Designing a minibinder against a DUF3795 domain-containing protein

Our target is a DUF3795 domain-containing protein from the Terrabacteria group: MAEKMIAYCGLVCTECPAYLATQADDMEALERVAARWSEEFHAPITAAYCLCDGCLSDGGRLCGHCAECEVRACAIARGLVNCAHCDDYGCEKITGFFKFAPGAKATLEEIRKAL

We start from this 94-residue helical binder: GAHHLVEPYLRLKTKREKVEFARKVLRNAERFVREGSGAGMRAFISEEILSEIFEHEFRGSSLARRLKRALKKAENAEEDLRVLKEFYRKMVAN

A model of the two together, with the target as the first chain:
Amino acid sequence: MAEKMIAYCGLVCTECPAYLATQADDMEALERVAARWSEEFHAPITAAYCLCDGCLSDGGRLCGHCAECEVRACAIARGLVNCAHCDDYGCEKITGFFKFAPGAKATLEEIRKAL
Amino acid sequence: GAHHLVEPYLRLKTKREKVEFARKVLRNAERFVREGSGAGMRAFISEEILSEIFEHEFRGSSLARRLKRALKKAENAEEDLRVLKEFYRKMVAN
């Protein structure tokens, strides 16, 4: 029933554990996400790093990776709803990501068909 | 970018520590690729970490440029992992 939030790159923010923990104001869940990601990326990731109001958020809290994301920065600079709306769709930035996220690719391509 | 996540690697002092760090990230990248789209962002981030590690270790050599070219030519996650495993082996042998 919850509305999907589709990130600029085609990921679904409403499926992300950091986003979900942030929206639920569940600091224990957020600490668990931070601990898991610390192990998985071998870096001291904090709950604060994981706070996220979603990739589309304007001025909200952003997971630390979102703040460094070239796809997000590019889409914002171009005023896009998401990369499916980009005249340069299929650029090197997004195709490098799609290799690891074929679901995100499928989502954006479905959106493009409806345009 | 994965700069924030690579900082712990840059502080490591020994080759043994560096090799172990890269190996663990590579293992997790393999797991994330197996898990599919539900782990897509984590797979991508792990690749970015490894790419930055290898670019750092092979800076000033043609290997850094070859890494970037090979990753751009890779058409899927399995091919990317193959490239990353190759550079991991070069790092171990270096």

On one side of the site, the target presents Glu39, Glu40, Phe41 and His42, followed by a loop through Ile45. On the other are its Phe97, Lys99 and Phe100, with Leu11, Tyr49, His65 and Glu68 completing the surface. The binder's third helix spans the site, flanked by its other helices.

The structures and binding effects here all come from a model, and experiments might tell a different story. Every change is made to the binder, and each design is built on and compared with the best so far, the working design.

We begin with Lys24 to His and Ala77 to Gln, for a large predicted loss. Lys24, in the second helix, rests against the target's His42, while Ala77, in the fifth, meets its Phe100. The variant cannot be placed on the target with confidence, so we have no new contacts to read and cannot tell which change is responsible. We keep the starting design.

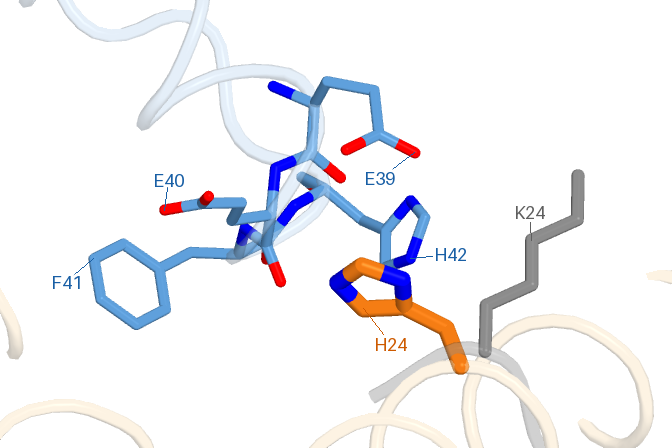
Lys24 to His, laid onto the earlier pose near the target's Glu40 and His42, with the old side chain gray, the new one orange and target residues blue. Each close-up shows one of several predicted models, with close polar atoms joined by dashes; some don't hold up in repeat predictions, and the text doesn't count them.

Phe44 to Tyr with Glu47 to Met, both in the third helix, is predicted to be beneficial. Tyr44 keeps the old ring's contacts with the target's Phe97 and Phe100. Met47 touches Phe100 as the glutamate did, but a flexible, nonpolar chain plausibly suits that ring better than a negative charge. The binder's Asn28 also gains a hydrogen bond to the backbone of the target's Glu39, and Arg31 forms a salt bridge with that residue. The pair shares the credit, and this becomes the working design.

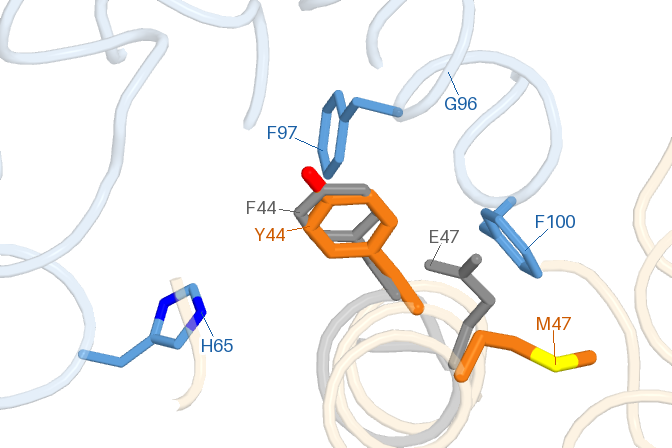
Phe44 to Tyr and Glu47 to Met, with the target's Phe97 and Phe100.

Next, Arg42 to Trp is predicted to be strongly deleterious. This third-helix arginine lies against the target's Glu40 and Phe41 and forms a salt bridge with Glu40, despite the like charge of the target's Arg36 nearby. Tryptophan leaves no reliable pose. It probably both forfeits the charge pairing and fits poorly where a slender chain used to lie.

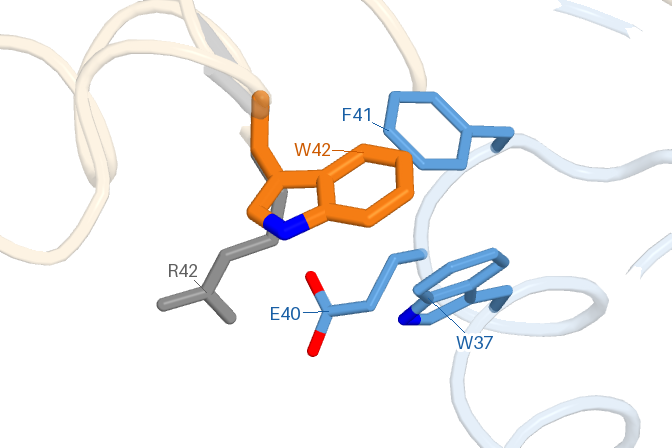
Arg42 to Trp, with the target's Trp37, Glu40 and Phe41.

Tyr44 to Glu brings a large predicted loss. The tyrosine sits against the target's Phe97 and Phe100, and without it the model finds no convincing complex. A short, charged side chain is likely a poor partner for those rings, since it covers less surface and is costly to pull away from water.

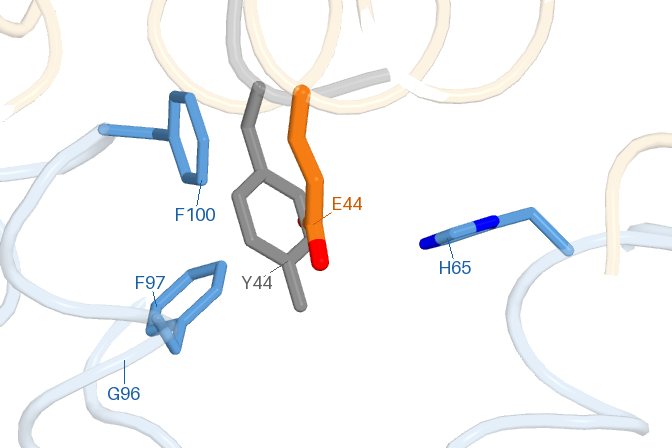
Tyr44 to Glu, with the target's Phe97 and Phe100.

Combining Arg42 to Phe with Ser46 to Tyr is predicted to be highly deleterious. The salt bridge to the target's Glu40 is again impossible, and a bulky ring replaces a third-helix serine that only grazed Glu40 and Phe41. The placement becomes uncertain. Lost charge, crowding or both could be responsible.

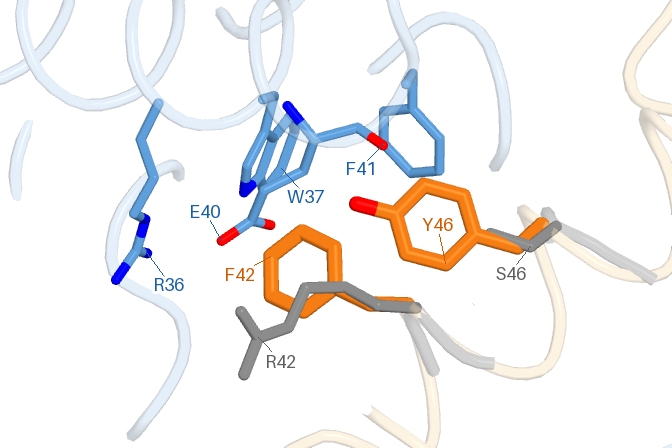
Arg42 to Phe and Ser46 to Tyr, with the target's Glu40 and Phe41.

Ala77 to Glu, on its own, gives a large predicted loss. Alanine's methyl group lies against the target's Phe100, and with glutamate no dependable pose emerges. The target's Lys99 is nearby, but the position seems to offer a snug nonpolar contact with little room for a longer, charged chain. The earlier glutamine may have met a similar problem.

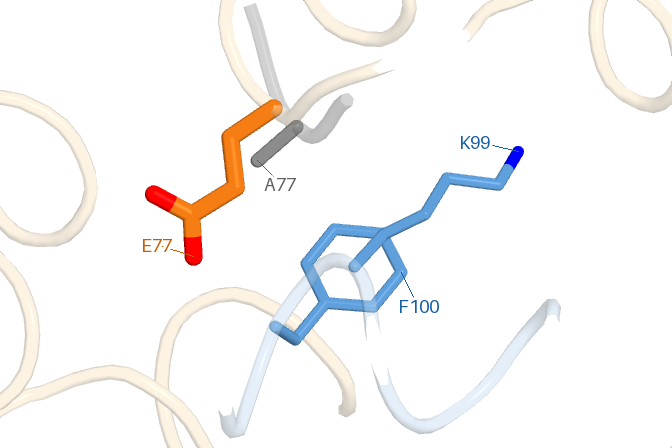
Ala77 to Glu, with the target's Lys99 and Phe100.

Met41 to Trp together with Asn76 to Asp is predicted to be deleterious. From the third helix, Met41 reaches the target's Leu11 and Phe97, whereas the tryptophan contacts its Trp37 and Phe41 instead. Binder position 76, in a loop, only brushes the target's Lys99 either way. The exchange of partners at position 41 is the likelier cause, though it is not tested alone.

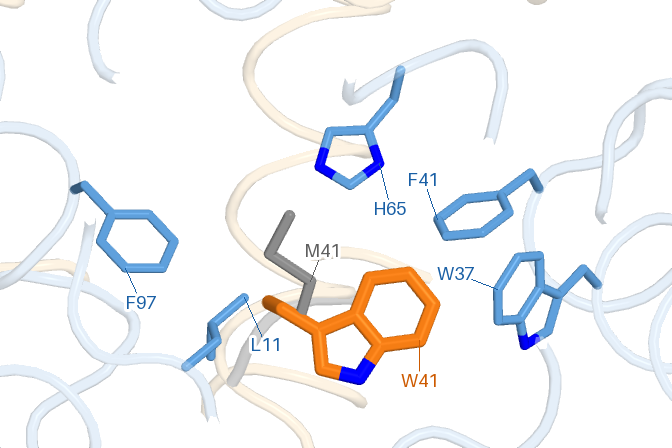
Met41 to Trp, with the target's Leu11, Trp37, Phe41 and Phe97.

With Phe32 to Leu and Asn94 to Gln, the predicted effect is neutral. The second-helix phenylalanine lies against the target's Glu40, which leucine scarcely reaches, and the binder's terminal residue has no steady contact in either form. The binder's Arg31 switches its salt bridge from the target's Glu39 to Glu40, Asn28 loses its bond to Glu39, and Gly1 gains a backbone hydrogen bond with the target's Glu68. This edge appears adaptable, and the working design stays as it is.

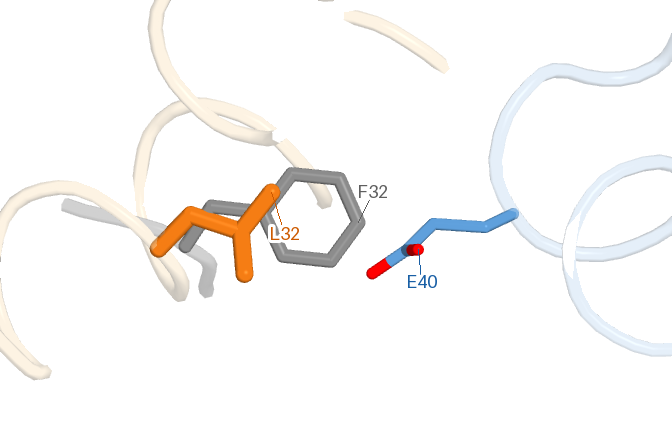
Phe32 to Leu, with the target's Glu40.

Now take Met47 to Ala and Ala74 to Ile, a large predicted loss. Met47 covers part of the target's Phe100, and Ala74, in a loop, makes a hydrogen bond through its backbone to the target's Lys99. The variant has no trustworthy pose. Shortening the methionine may uncover the ring, while a branched isoleucine may disturb the loop, and we cannot separate the two.

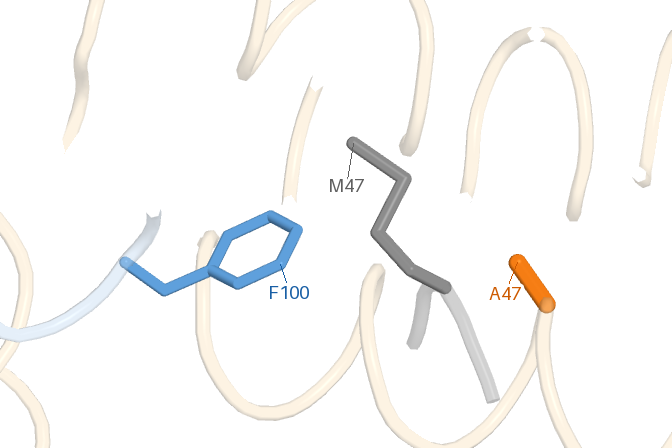
Met47 to Ala, laid onto the earlier pose beside the target's Phe100.

Leu5 to Trp with Arg31 to Gln is predicted to be strongly deleterious. Leu5, in the first helix, nestles against the target's Ile45 and Tyr49, and Arg31, in the second, pairs with its Glu39. Tryptophan could be too large for that space, and glutamine cannot form a salt bridge. With the pose now uncertain, both explanations remain open.

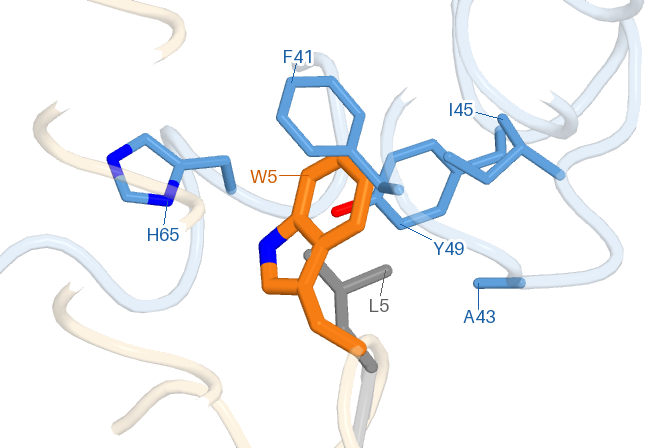
Leu5 to Trp, with the target's Ile45 and Tyr49.

Tyr44 to Phe alongside Arg66 to Glu is predicted to be neutral. Phenylalanine keeps the contacts with the target's Phe97 and Phe100, and binder position 66, in the fourth helix, makes no lasting contact with either charge. The binder's Gly1 adds a backbone bond to the target's Glu68. The hydroxyl of Tyr44 thus seems to matter little, which hints that Met47 supplied the earlier gain. We stay with Tyr44 and Arg66.

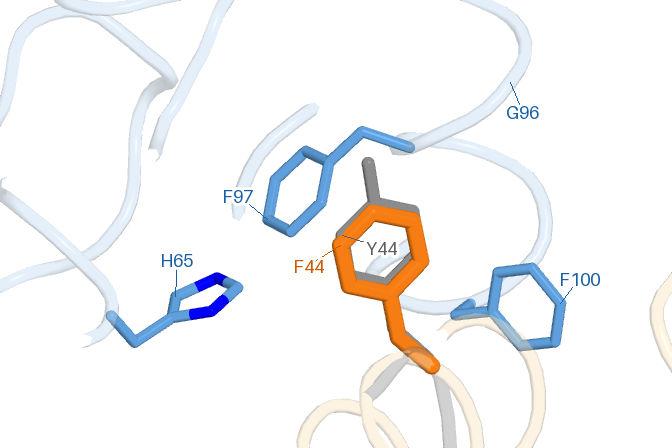
Tyr44 to Phe, with the target's Phe97 and Phe100.

For Tyr44 to Arg, the model predicts a loss. Arginine still lies against the target's Phe97 and Phe100, perhaps because its long chain and flat tip can partly imitate a ring, as glutamate could not. But the binder's Asn28 and Arg31 lose their bonds to the target's Glu39, and Lys72 no longer rests against its Glu92. An uncharged aromatic seems to seat the binder better.

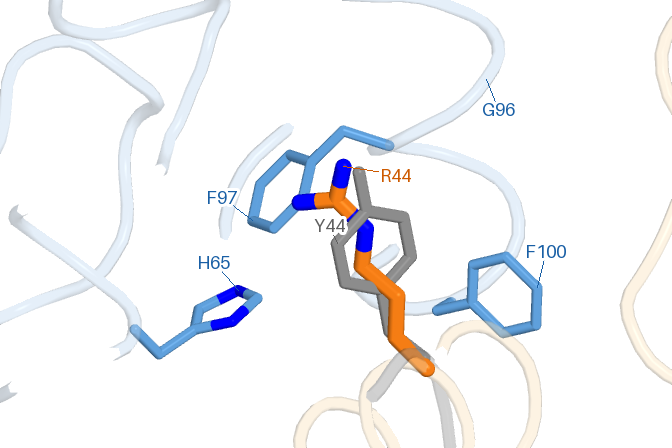
Tyr44 to Arg, with the target's Phe97 and Phe100.

Arg42 to Met plus Tyr44 to Ile yields a large predicted loss. Methionine keeps a slender shape but cannot pair with the target's Glu40, and isoleucine is nonpolar but offers no flat face to its Phe97 and Phe100. No clear binding arrangement emerges. Greasiness alone apparently does not satisfy this pair of positions, though either change might dominate.

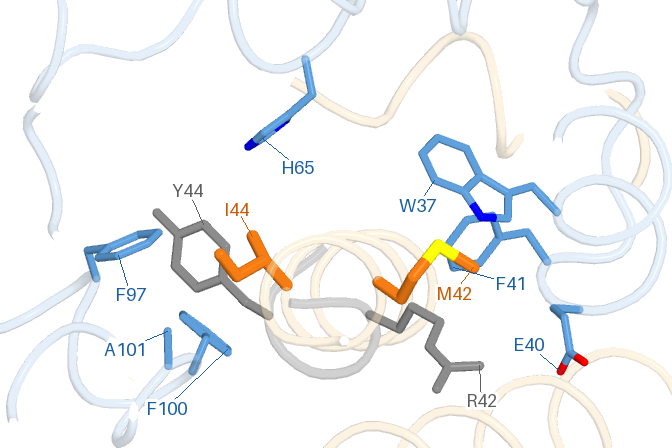
Arg42 to Met and Tyr44 to Ile, with the target's Glu40, Phe41, Phe97 and Phe100.

Ala77 to Gly is predicted to be deleterious. Without the methyl group, the position hardly reaches the target's Phe100, and the binder's Asn28 also stops resting against the target's Glu40. Glycine may loosen the helix as well. Set beside glutamate, this suggests that position 77 needs a side chain, but a small one.

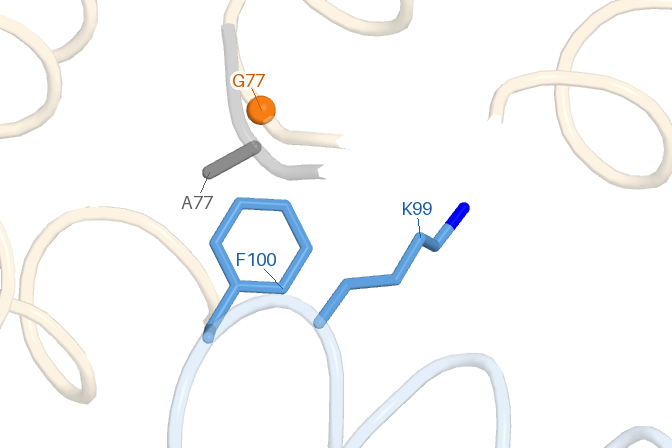
Ala77 to Gly, with the target's Lys99 and Phe100.

Val25 to Lys produces a large predicted loss. This second-helix valine makes only glancing contact with the target's Phe41 and His42, yet the lysine variant cannot be positioned reliably. So light a contact does not explain the result. Possibly the long, charged chain intrudes on the interface or upsets the binder's own packing.

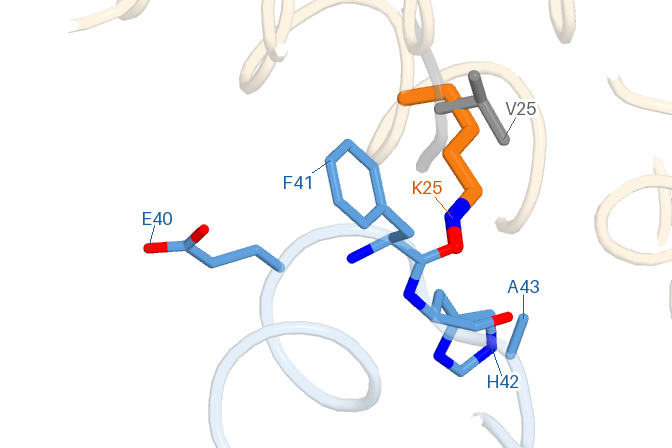
Val25 to Lys, with the target's Phe41 and His42.

His4 to Tyr with Arg31 to His is predicted to be deleterious. In the first helix, His4 touches the target's Glu68 and hydrogen bonds to it through both backbone and side chain. Tyrosine keeps the backbone bond but leans on the target's Tyr49 instead. His31 gives up the salt bridge to the target's Glu39, and the binder's Asn28 eases away from Glu40. Either lost polar interaction could contribute.

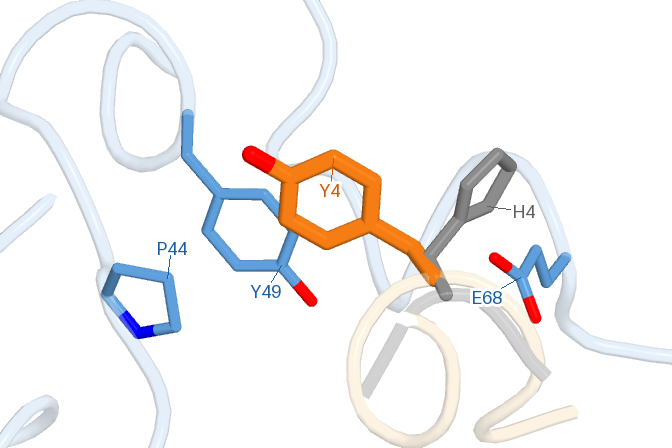
His4 to Tyr, with the target's Tyr49 and Glu68.

Phe21 to His gives a predicted gain. Both rings, on the second helix, lie against the target's His42. The binder's Asn28 now hydrogen bonds to His42, giving up its bond to the backbone of the target's Glu39 and its packing against Glu40. A smaller, more polar ring may suit this histidine neighbor better, although the contacts do not settle the reason. We carry His21 into the working design.

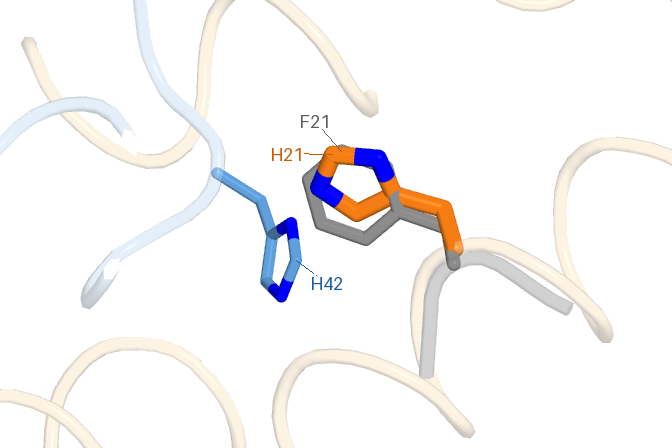
Phe21 to His, with the target's His42.

Lys24 to His with Ala29 to Met is predicted to be beneficial. His24 maintains the contact with the target's His42. Also in the second helix, Met29 reaches the target's Phe100, where alanine had no steady contact. The binder's Asn28 returns from His42 to the Glu39 backbone, and its Glu52 comes close to the like-charged Glu68 of the target. Extra nonpolar cover on Phe100 is an appealing explanation, but neither change is isolated. We keep both, and the tolerance of His24 here points toward Gln77 as the trouble in our first design.

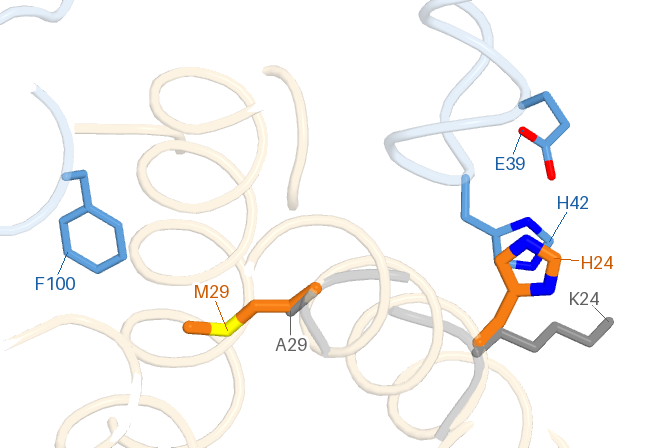
Lys24 to His and Ala29 to Met, with the target's His42 and Phe100.

That design is the best overall, with a confidently modelled interface and a large predicted gain over the start. It carries Phe21 to His, Lys24 to His, Ala29 to Met, Phe44 to Tyr and Glu47 to Met.

Its sequence is: GAHHLVEPYLRLKTKREKVEHARHVLRNMERFVREGSGAGMRAYISMEILSEIFEHEFRGSSLARRLKRALKKAENAEEDLRVLKEFYRKMVAN

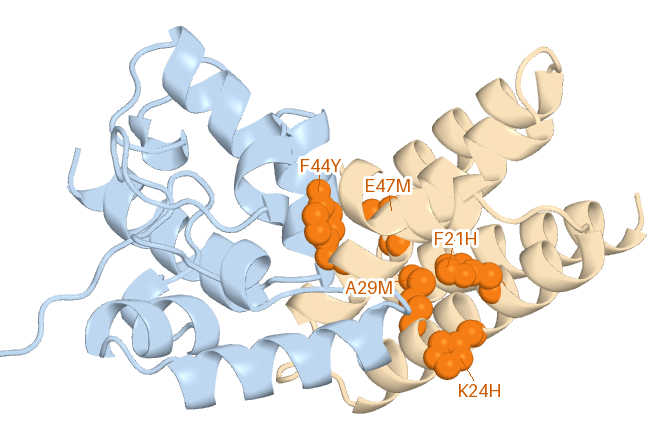
The whole final complex, with the target pale blue, the binder pale orange and the side chains that differ from the start as orange spheres.

So what does this target want? The predictions favor a close, largely nonpolar fit around its Phe97 and Phe100. On the binder, that means tyrosine or phenylalanine at 44 and alanine at 77. The best design also has methionines at 29, 41 and 47, though these are only ever changed alongside another position.

Across the site, the predictions favor arginine at binder position 42, lying along the target's Phe41 and pairing with its Glu40. Beside the target's His42, they favor histidine at binder position 21 and accept it at 24. Backbone hydrogen bonds to the target's Glu68 and Lys99 hold the edges in the modelled complex, while binder positions 32, 66 and 94 appear more forgiving.

The predictions argue against charge at binder positions 25, 44 and 77, against glycine at 77, and against replacing Arg42. Less certainly, they discourage bulky rings at 5, 41 and 46. What they favor is side chains sized to the available space, with nonpolar surfaces against the target's phenylalanines and a positive partner for its Glu40.